Side-chain changes in a minibinder against RecX

The target was the regulatory protein RecX from an Anaerolineae bacterium, possibly a single domain of it. Its site combined a hydrophobic patch, where strands meet a helix, with charged and polar residues on nearby loops and helices.

Target sequence: MTGTVTALKFQRRNRQRVSVYLDGAYAFGLPDTVAAQLRIGQTLTDGELAELKEQDNLERAYQRTLVLLSHRARSVMEIHRYLERLEVTQEAIAIIVERLTGYGYLDDLKFAQAWVSDRERFRPRSPAALRNELREKGISQEIIAQVLSEIDQDASAQHAAEAYARRLQHLDERSFRQKLGNHLLRRGFAHSVVWKVVDQMWQQQQDDNPQEEFNSWQ

Starting binder, 67 residues: MKTLQEYLEEARRKYPDDPVAQADYVIKQVAGGFGNPEVVAEVIQHRFPDPEVDKKVEEYLRKARAQ

Backbone model:
């Protein structure tokens, strides 16, 4: 069974879809990017038609994942499970996940960091509970260990900073940040942890050095 | 053979936030023939909206129609 493409018309209500006409009659719709491969006068076999419909299904599933990701970050496993519920083939799932990861829409490390940060801010959990939650989301043990160790480093770095920052009173911001930052780096704290703690300690020192003389007589 | 969707995504990766460069990239990939040039042209204009892109798409169409 074959048909000859006689027209390709963008749909009025969705300009990203194209109506395909075979032998003078409407046959089906396709994404514009898939329809762009067709030529007027081209004859489509049943196999070629099935391949076009498979491409359409893949692009529709991909767009649905973009909608899901627009609401919040998702883990790779969450996207995989979502696509399995939509009965997307394993081959198409692999293509979609690879595409999302390559464009930075999926990143399990960033997901795990955000998850832990949210729990620490709003609903503190034990390390064991956080590990179980992240494992349920499909996060690797390596990433889980990393994000949990960052929490421990924050507490240790803050303690070390409090002890050392007392020697840095009355320094300007640049000198304070440089000396405190270098001290924490020499002790082996991760760069992300150091920047965070240095910012916090500078702000705390400004809060402890009131500007009341300017404010109180003005 | 790569699809038009793949070329669009490559263009966005190679030239983030530069719709003119993105359009140039895709046009280069399809310049030797791809399928329906009118559909390709409209896809490029929708995905990379910019007055300079419109000019490049018109040149692409002119070349495609002249063979």
């Amino acid at each position: 069974m074959t048909g000859t493409v006689t027209a390709l018309k963008f749909q009025r209500r969705n300009r990203q879809r194209v109506s395909v006409y075979l032998d003078g009659a409407y046959a089906f719709g396709l994404p514009d990017t898939v329809a762009a491969q067709l030529r007027i006068g081209q004859t489509l076999t049943d196999g070629e038609l099935a391949e076009l419909k498979e491409q359409d299904n893949l692009e529709r599933a991909y767009q649905r994942t973009l909608v899901l990701l627009s609401h919040r970050a998702r883990s790779v496993m969450e996207i995989h499970r979502y696509l399995e519920r939509l009965e997307v083939t394993q081959e198409a799932i692999a293509i979609i996940v690879e595409r999302l990861t390559g464009y930075g829409y999926l990143d399990d490390l960033k997901f795990a960091q955000a998850w832990v940060s949210d729990r620490e801010r709003f609903r503190p959990r034990s390390p064991a509970a956080l590990r179980n939650e992240l494992r349920e989301k499909g996060i690797s043990q390596e990433i889980i260990a990393q994000v949990l160790s960052e929490i421990d480093q924050d507490a240790s770095a803050q303690h070390a900073a409090e002890a050392y920052a007392r020697r840095l009173q009355h320094l300007d911001e640049r000198s304070f940040r440089q000396k405190l930052g270098n001290h924490l780096l020499r002790r082996g704290f991760a760069h992300s942890v150091v920047w965070k703690v240095v910012d916090q300690m500078w702000q705390q020192q400004q809060d402890d050095n009131p500007q009341e003389e300017f404010n109180s007589w003005q | 053979m790569k699809t038009l969707q793949e070329y669009l995504e490559e263009a966005r990766r190679k030239y983030p936030d530069d719709p003119v460069a993105q359009a140039d990239y895709v046009i280069k990939q399809v310049a030797g023939g791809f399928g329906n040039p009118e559909v390709v042209a409209e896809v490029i204009q929708h995905r990379f909206p910019d007055p300079e892109v419109d000019k490049k798409v018109e040149e692409y169409l002119r070349k495609a129609r002249a063979q």

All structures were predicted, and computation, not measurement, decided whether a change strengthened binding, weakened it or left it alone.

At the start, the binder's third helix lay across target Leu8, Phe10 and Ala36, with salt bridges to Arg15 and Asp32. The preceding loop hydrogen-bonded to the target's backbone, and the first helix reached target Thr33, Arg99 and Tyr103.

1. The first mutant carried V39I and H46Q in the third helix. Binder Val39 had rested on target Leu8, Phe10 and Ala36, while His46 grazed target Arg15. The predicted effect was positive, and this became the running best. Ile39 kept the valine's contacts and added target Val18 and Ala35, whereas Gln46 only brushed target Arg15, Gln16 and Asp32. The extra carbon at 39 probably filled the hydrophobic patch better, although the changes were not tested separately.

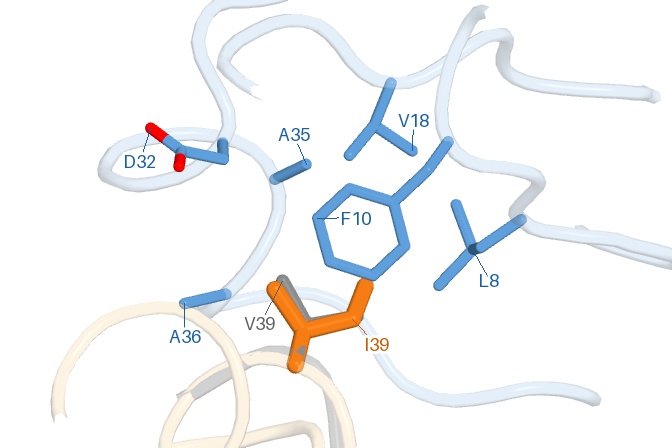
V39I, with the old side chain in gray, the new one in orange, and target Leu8, Phe10, Val18, Asp32, Ala35 and Ala36 in blue. Each close-up shows one of several predicted models, with close polar atoms joined by dashes; the discussion ignores those that don't recur across predictions.

2. L4S, L8Y and E9D in the first helix came with F34L in the loop. Binder Leu4 and, marginally, Leu8 had touched target Thr33; Glu9 had engaged target Tyr62, Arg99 and Tyr103; Phe34 had covered target Ala36 and Gln37. Together they had a strongly negative predicted effect and were dropped. The mutant could not be placed reliably on RecX. Lost hydrophobic surface at 4 and 34 is one possible cause.

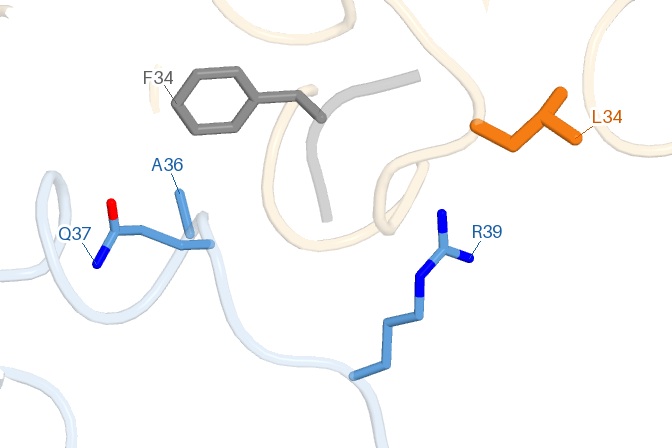
F34L, overlaid on the earlier design's pose, beside target Ala36, Gln37 and Arg39.

3. T3S and Q5E altered the binder's amino-terminal end, where Thr3 had no stable partner and Gln5 lay against target Thr33 and Glu59. The predicted effect was neutral, so the running best stood. Ser3 skimmed target Glu59, and Glu5 retained the glutamine's contacts. This put a negative charge near Glu59, apparently at little net cost.

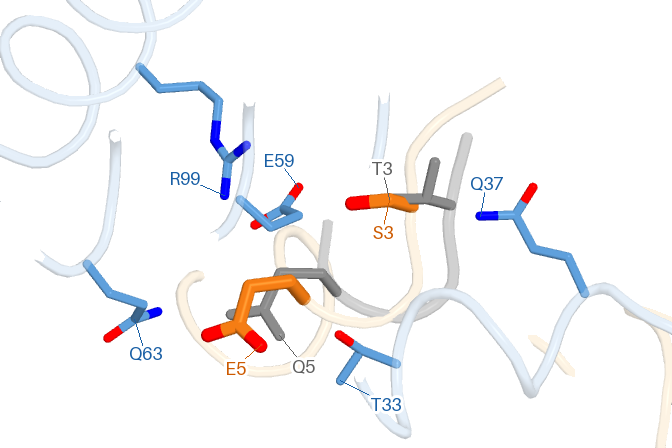
Q5E and T3S near target Thr33, Gln37, Glu59, Gln63 and Arg99.

4. Q5W was paired with F34Y, replacing the glutamine on target Thr33 and Glu59 and the phenylalanine on target Ala36 and Gln37. Predicted binding was essentially unchanged, and neither was kept. Trp5 lay on target Thr33 and Arg99, and Tyr34 preserved the old ring's contacts. Binder Met1 also reached target Gln37, and Leu4 reached target Ala36. The contacts do not explain why this added packing brought no gain.

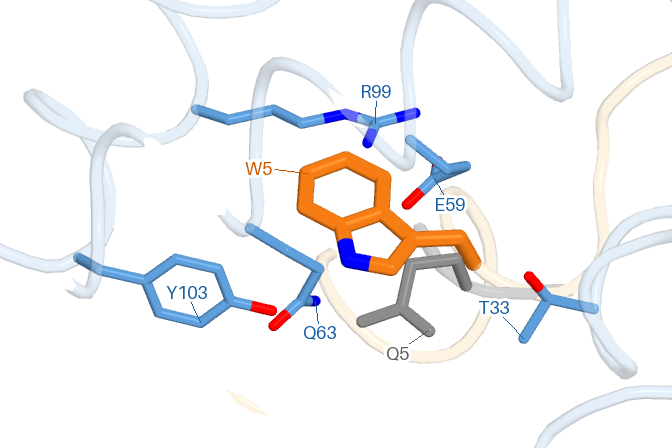
Q5W among target Thr33, Glu59, Gln63, Arg99 and Tyr103.

5. This mutant combined E9M, F34A, N36Q and I39A. Binder Glu9 had formed a salt bridge with target Arg99, Phe34 and Ile39 had both pressed on target Ala36, and Asn36 had touched target Leu8 while its backbone bonded to those of Ala36 and Leu38. The predicted effect was strongly negative, with no trustworthy pose, and the mutant was discarded. Cutting two large side chains to alanine plausibly removed much of the hydrophobic packing, though the other changes may have contributed.

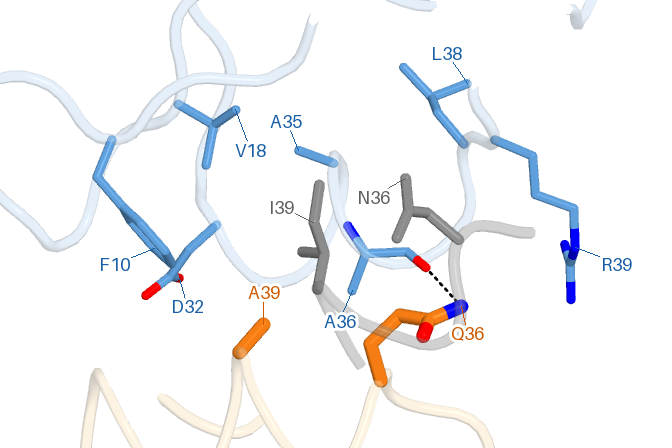
I39A and N36Q with target Phe10, Val18, Ala35, Ala36 and Leu38.

6. R13M and Q46S replaced a first-helix arginine, which had bonded to the backbone of target Gly102 and leaned on Tyr103, and the loosely engaged binder Gln46. With a neutral predicted effect, the running best stayed. Met13 still touched target Tyr103, while Ser46 made no lasting contact. The arginine's hydrogen bond therefore seemed dispensable.

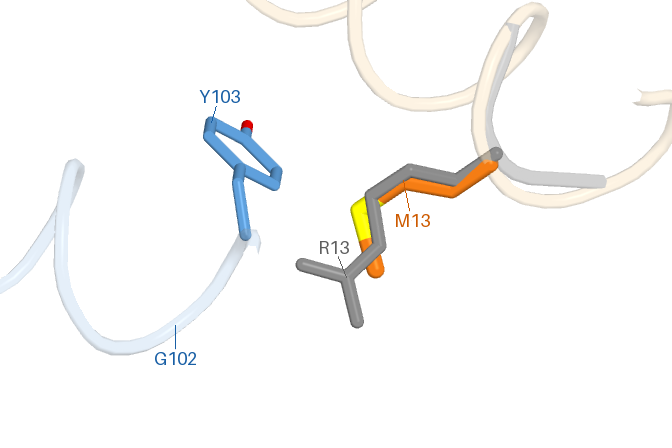
R13M beside target Gly102 and Tyr103.

7. Next came L4Q and Q46E. Binder Leu4 had sat on target Thr33, and Gln46 at the edge of target Arg15, Gln16 and Asp32. The pair was rejected for a large negative predicted effect. No dependable pose emerged, but the mutant may have suffered from losing a nonpolar contact at 4, from placing a carboxylate near target Asp32, or from both.

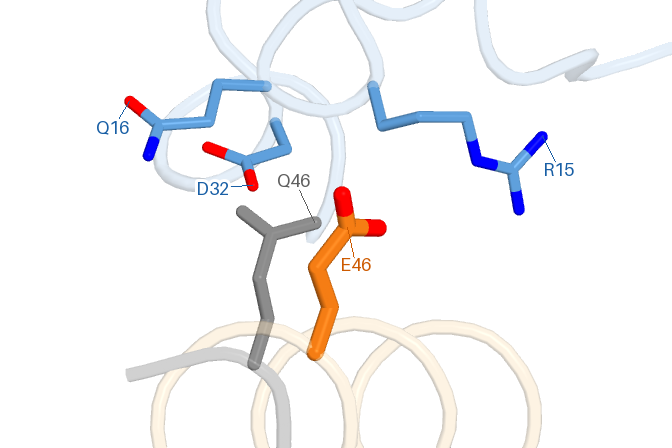
Q46E, overlaid on the earlier design's pose, near target Arg15, Gln16 and Asp32.

8. V40I and Q46F changed two lightly engaged third-helix residues, Val40 by target Ala36 and Gln46 by target Arg15, Gln16 and Asp32. The predicted effect was strongly negative, leaving the running best in place. Ile40 still only grazed Ala36. Phe46 settled against Arg15 and Gln16, while binder Ile39 lost target Ala35. An aromatic ring may have suited this polar corner poorly and shifted the helix, but its role was not isolated.

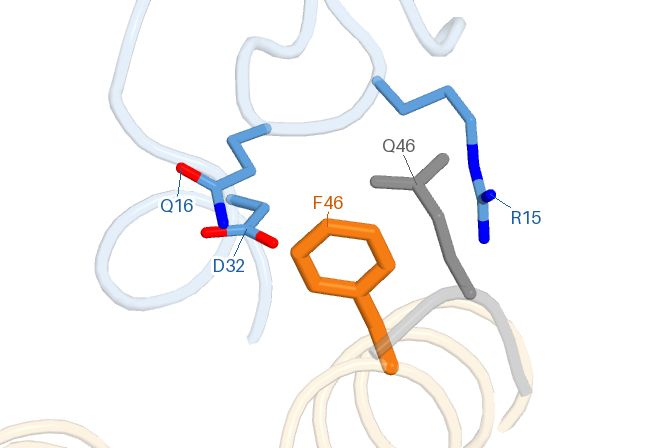
Q46F with target Arg15, Gln16 and Asp32.

9. Q5N shortened the side chain on target Thr33 and Glu59, and E42Y replaced a third-helix glutamate that touched target Phe10 and paired with Arg15. The predicted effect proved neutral, and neither change was adopted. Asn5 kept Thr33 and hydrogen-bonded to Glu59. Tyr42 lay against Phe10 and Arg15, bonding to the arginine's backbone, and binder Glu6 reached target Arg99. These contacts may have offset the lost salt bridge.

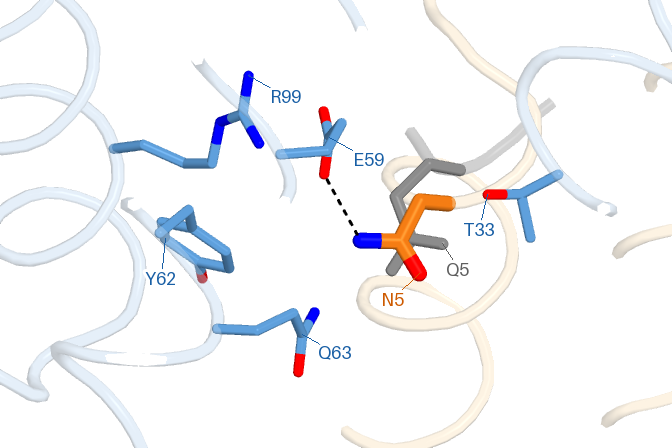
Q5N near target Thr33, Glu59, Tyr62, Gln63 and Arg99.

10. L8Y and F34R were made together. Binder Leu8 had scarcely reached target Thr33, whereas Phe34 had rested on target Ala36 and Gln37. A strongly negative predicted effect ruled the mutant out. Tyr8 found no regular partner, and Arg34 merely brushed target Gln37 and Arg39. Losing the ring's packing, and bringing a positive charge toward Arg39, offered the likeliest explanation.

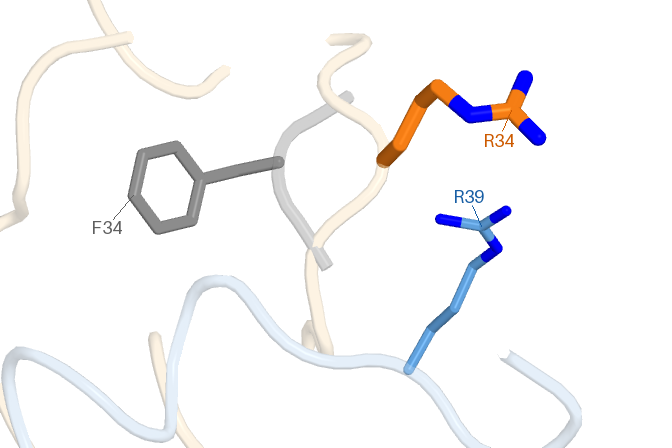
F34R beside target Arg39, with the old binder overlaid on the new pose.

11. Q5N returned with R13Q, changing the residues that met target Thr33 and Glu59, and target Gly102 and Tyr103, respectively. Predicted binding held about level, and the running best was retained. Asn5 again touched Thr33 and bonded to Glu59, while Gln13 bonded to the backbone of Tyr103. Both binder positions appeared tolerant of substitution.

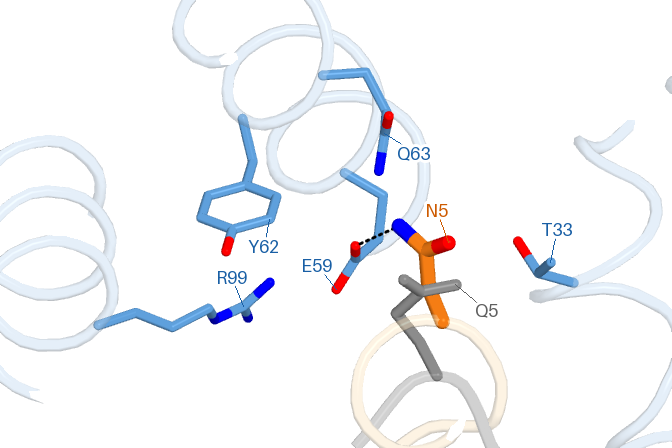
Q5N with target Thr33, Glu59, Tyr62, Gln63 and Arg99.

12. E9A removed the glutamate that engaged target Tyr62, Arg99 and Tyr103, and I39F replaced the isoleucine seated among target Leu8, Phe10, Val18, Ala35 and Ala36. The predicted effect was negative and large, so both were abandoned. The binder had no convincing placement. Phenylalanine may have been too bulky for the patch, although the loss of contacts at 9 could also have mattered.

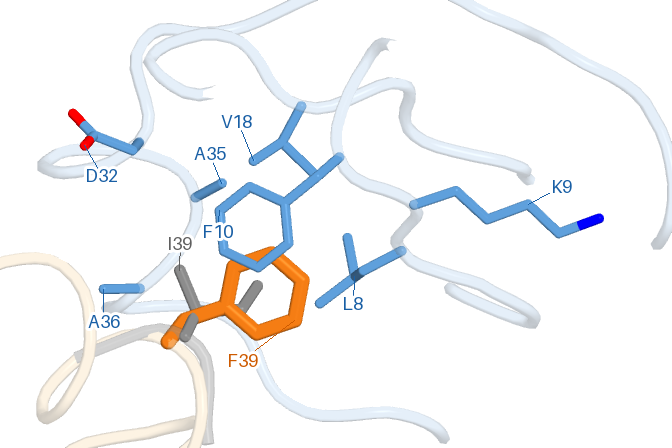
I39F among target Leu8, Phe10, Val18, Ala35 and Ala36.

13. F34Y and N36D both lay in the binder's loop, where Phe34 covered target Ala36 and Gln37, and Asn36 touched target Leu8 and bonded to Ala36 and Leu38. Their predicted effect was neutral, and they were not carried forward. Both new residues kept those contacts, though binder Ile39 lost target Ala35. Because the hydrogen bonds ran between backbones, aspartate could presumably support them as well as asparagine.

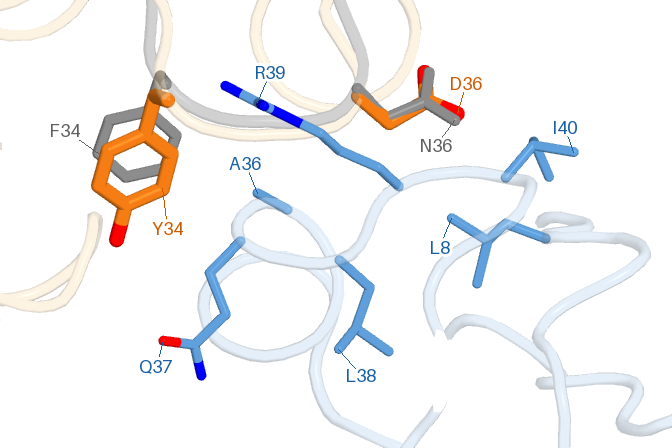
N36D and F34Y near target Leu8, Ala36, Gln37, Leu38 and Arg39.

14. Q5E, R12F, V40I and Q46R spanned both contacting helices. Binder Gln5 had lain on target Thr33 and Glu59, Arg12 had no persistent contact, and Val40 and Gln46 had only glancing ones. The predicted effect was positive, and all four entered the running best. Glu5 now met target Arg99 and hydrogen-bonded to Tyr103, Phe12 covered target Gly102 and Tyr103, and Ile40 remained marginal. Arg46 touched target Gln16 and took over the salt bridge to target Asp32 from binder Arg47. Binder Leu4 and Ile39 gained target Ala36 and Asp32, respectively, and binder Gly33 made a backbone hydrogen bond to target Arg39. Since Q5E and V40I had appeared before without benefit, the new ring and the arginine were the likelier contributors, though neither was isolated.

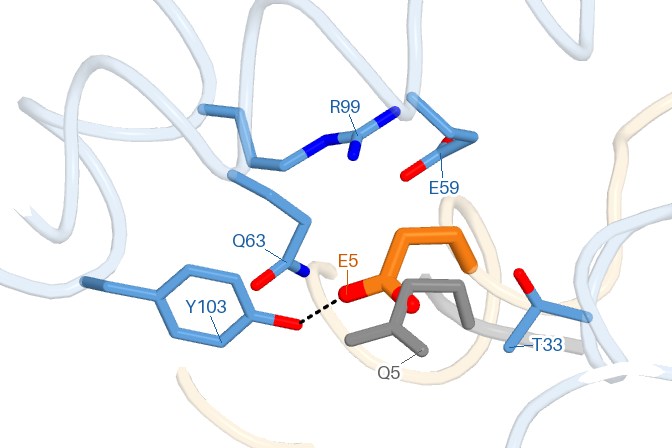
Q5E among target Thr33, Glu59, Gln63, Arg99 and Tyr103.

15. E9L was combined with F34Y. In the running best, Glu9 lay on target Arg99 and Tyr103, with a salt bridge to the former and a backbone hydrogen bond to the latter, and Phe34 lay on target Ala36 and Gln37. A positive predicted effect made this mutant the running best. Leu9 gave up the salt bridge, kept the other contacts and added target Gly102, while Tyr34 matched the phenylalanine. Binder Met1 and Thr3 reached target Gln37 and Gln55, respectively, Leu4 formed a backbone bond with target Thr33, and binder Gly33 lost its bond. F34Y had twice appeared in neutral mutants, which suggested, without proving, that nonpolar packing at 9 drove the gain.

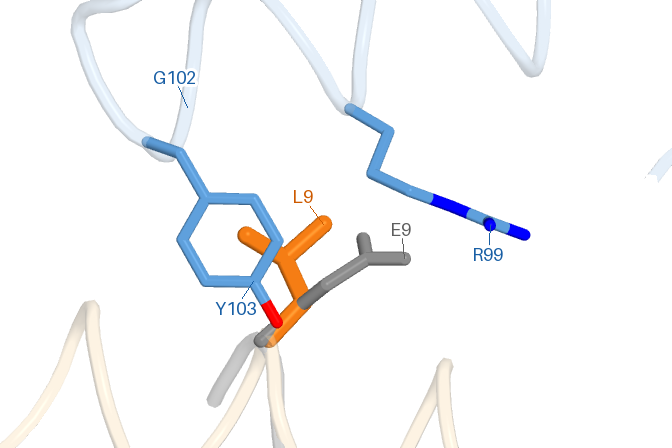
E9L beside target Arg99, Gly102 and Tyr103.

The last mutant was the best overall, carrying Q5E, E9L, R12F, F34Y, V39I, V40I and H46R (by way of glutamine). Its interface was confidently modelled, and the predicted effect relative to the start was strongly positive.

Final binder: MKTLEEYLLEAFRKYPDDPVAQADYVIKQVAGGYGNPEIIAEVIQRRFPDPEVDKKVEEYLRKARAQ

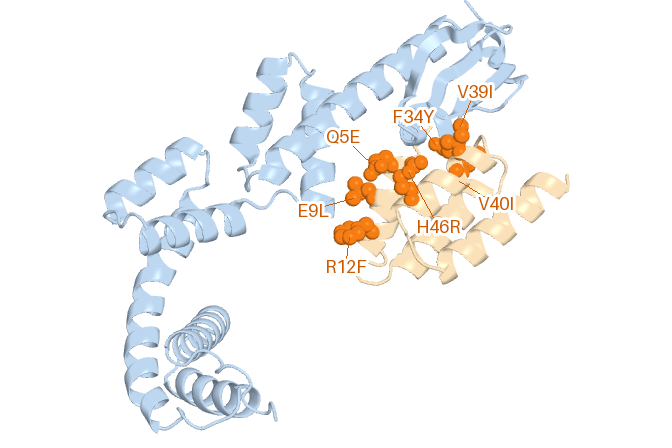
The whole final complex, with the target in pale blue, the binder in pale orange and the side chains that differ from the start as orange spheres.

The predictions favored a medium-sized aliphatic residue, isoleucine, at binder position 39, seated on target Leu8, Phe10, Val18, Ala35 and Ala36. They also favored nonpolar cover for target Gly102 and Tyr103, supplied by Leu9 and Phe12, and complementary charges along the third helix, with Arg46 facing target Asp32 and Glu42 facing target Arg15, though tyrosine was tolerated at 42. Every well-ranked binder kept Leu4 against target Thr33, an aromatic ring at 34, and asparagine or aspartate at 36, where the backbones paired. Binder positions 5 and 13 accepted varied side chains.

The choices to avoid were alanine or phenylalanine at 39, polar residues at 4, tyrosine at 8, short side chains at 9, nonaromatic residues at 34, and glutamate or phenylalanine at 46. Each appeared only in mutants with much weaker predicted binding, but always alongside other changes, so its individual cost remains an inference.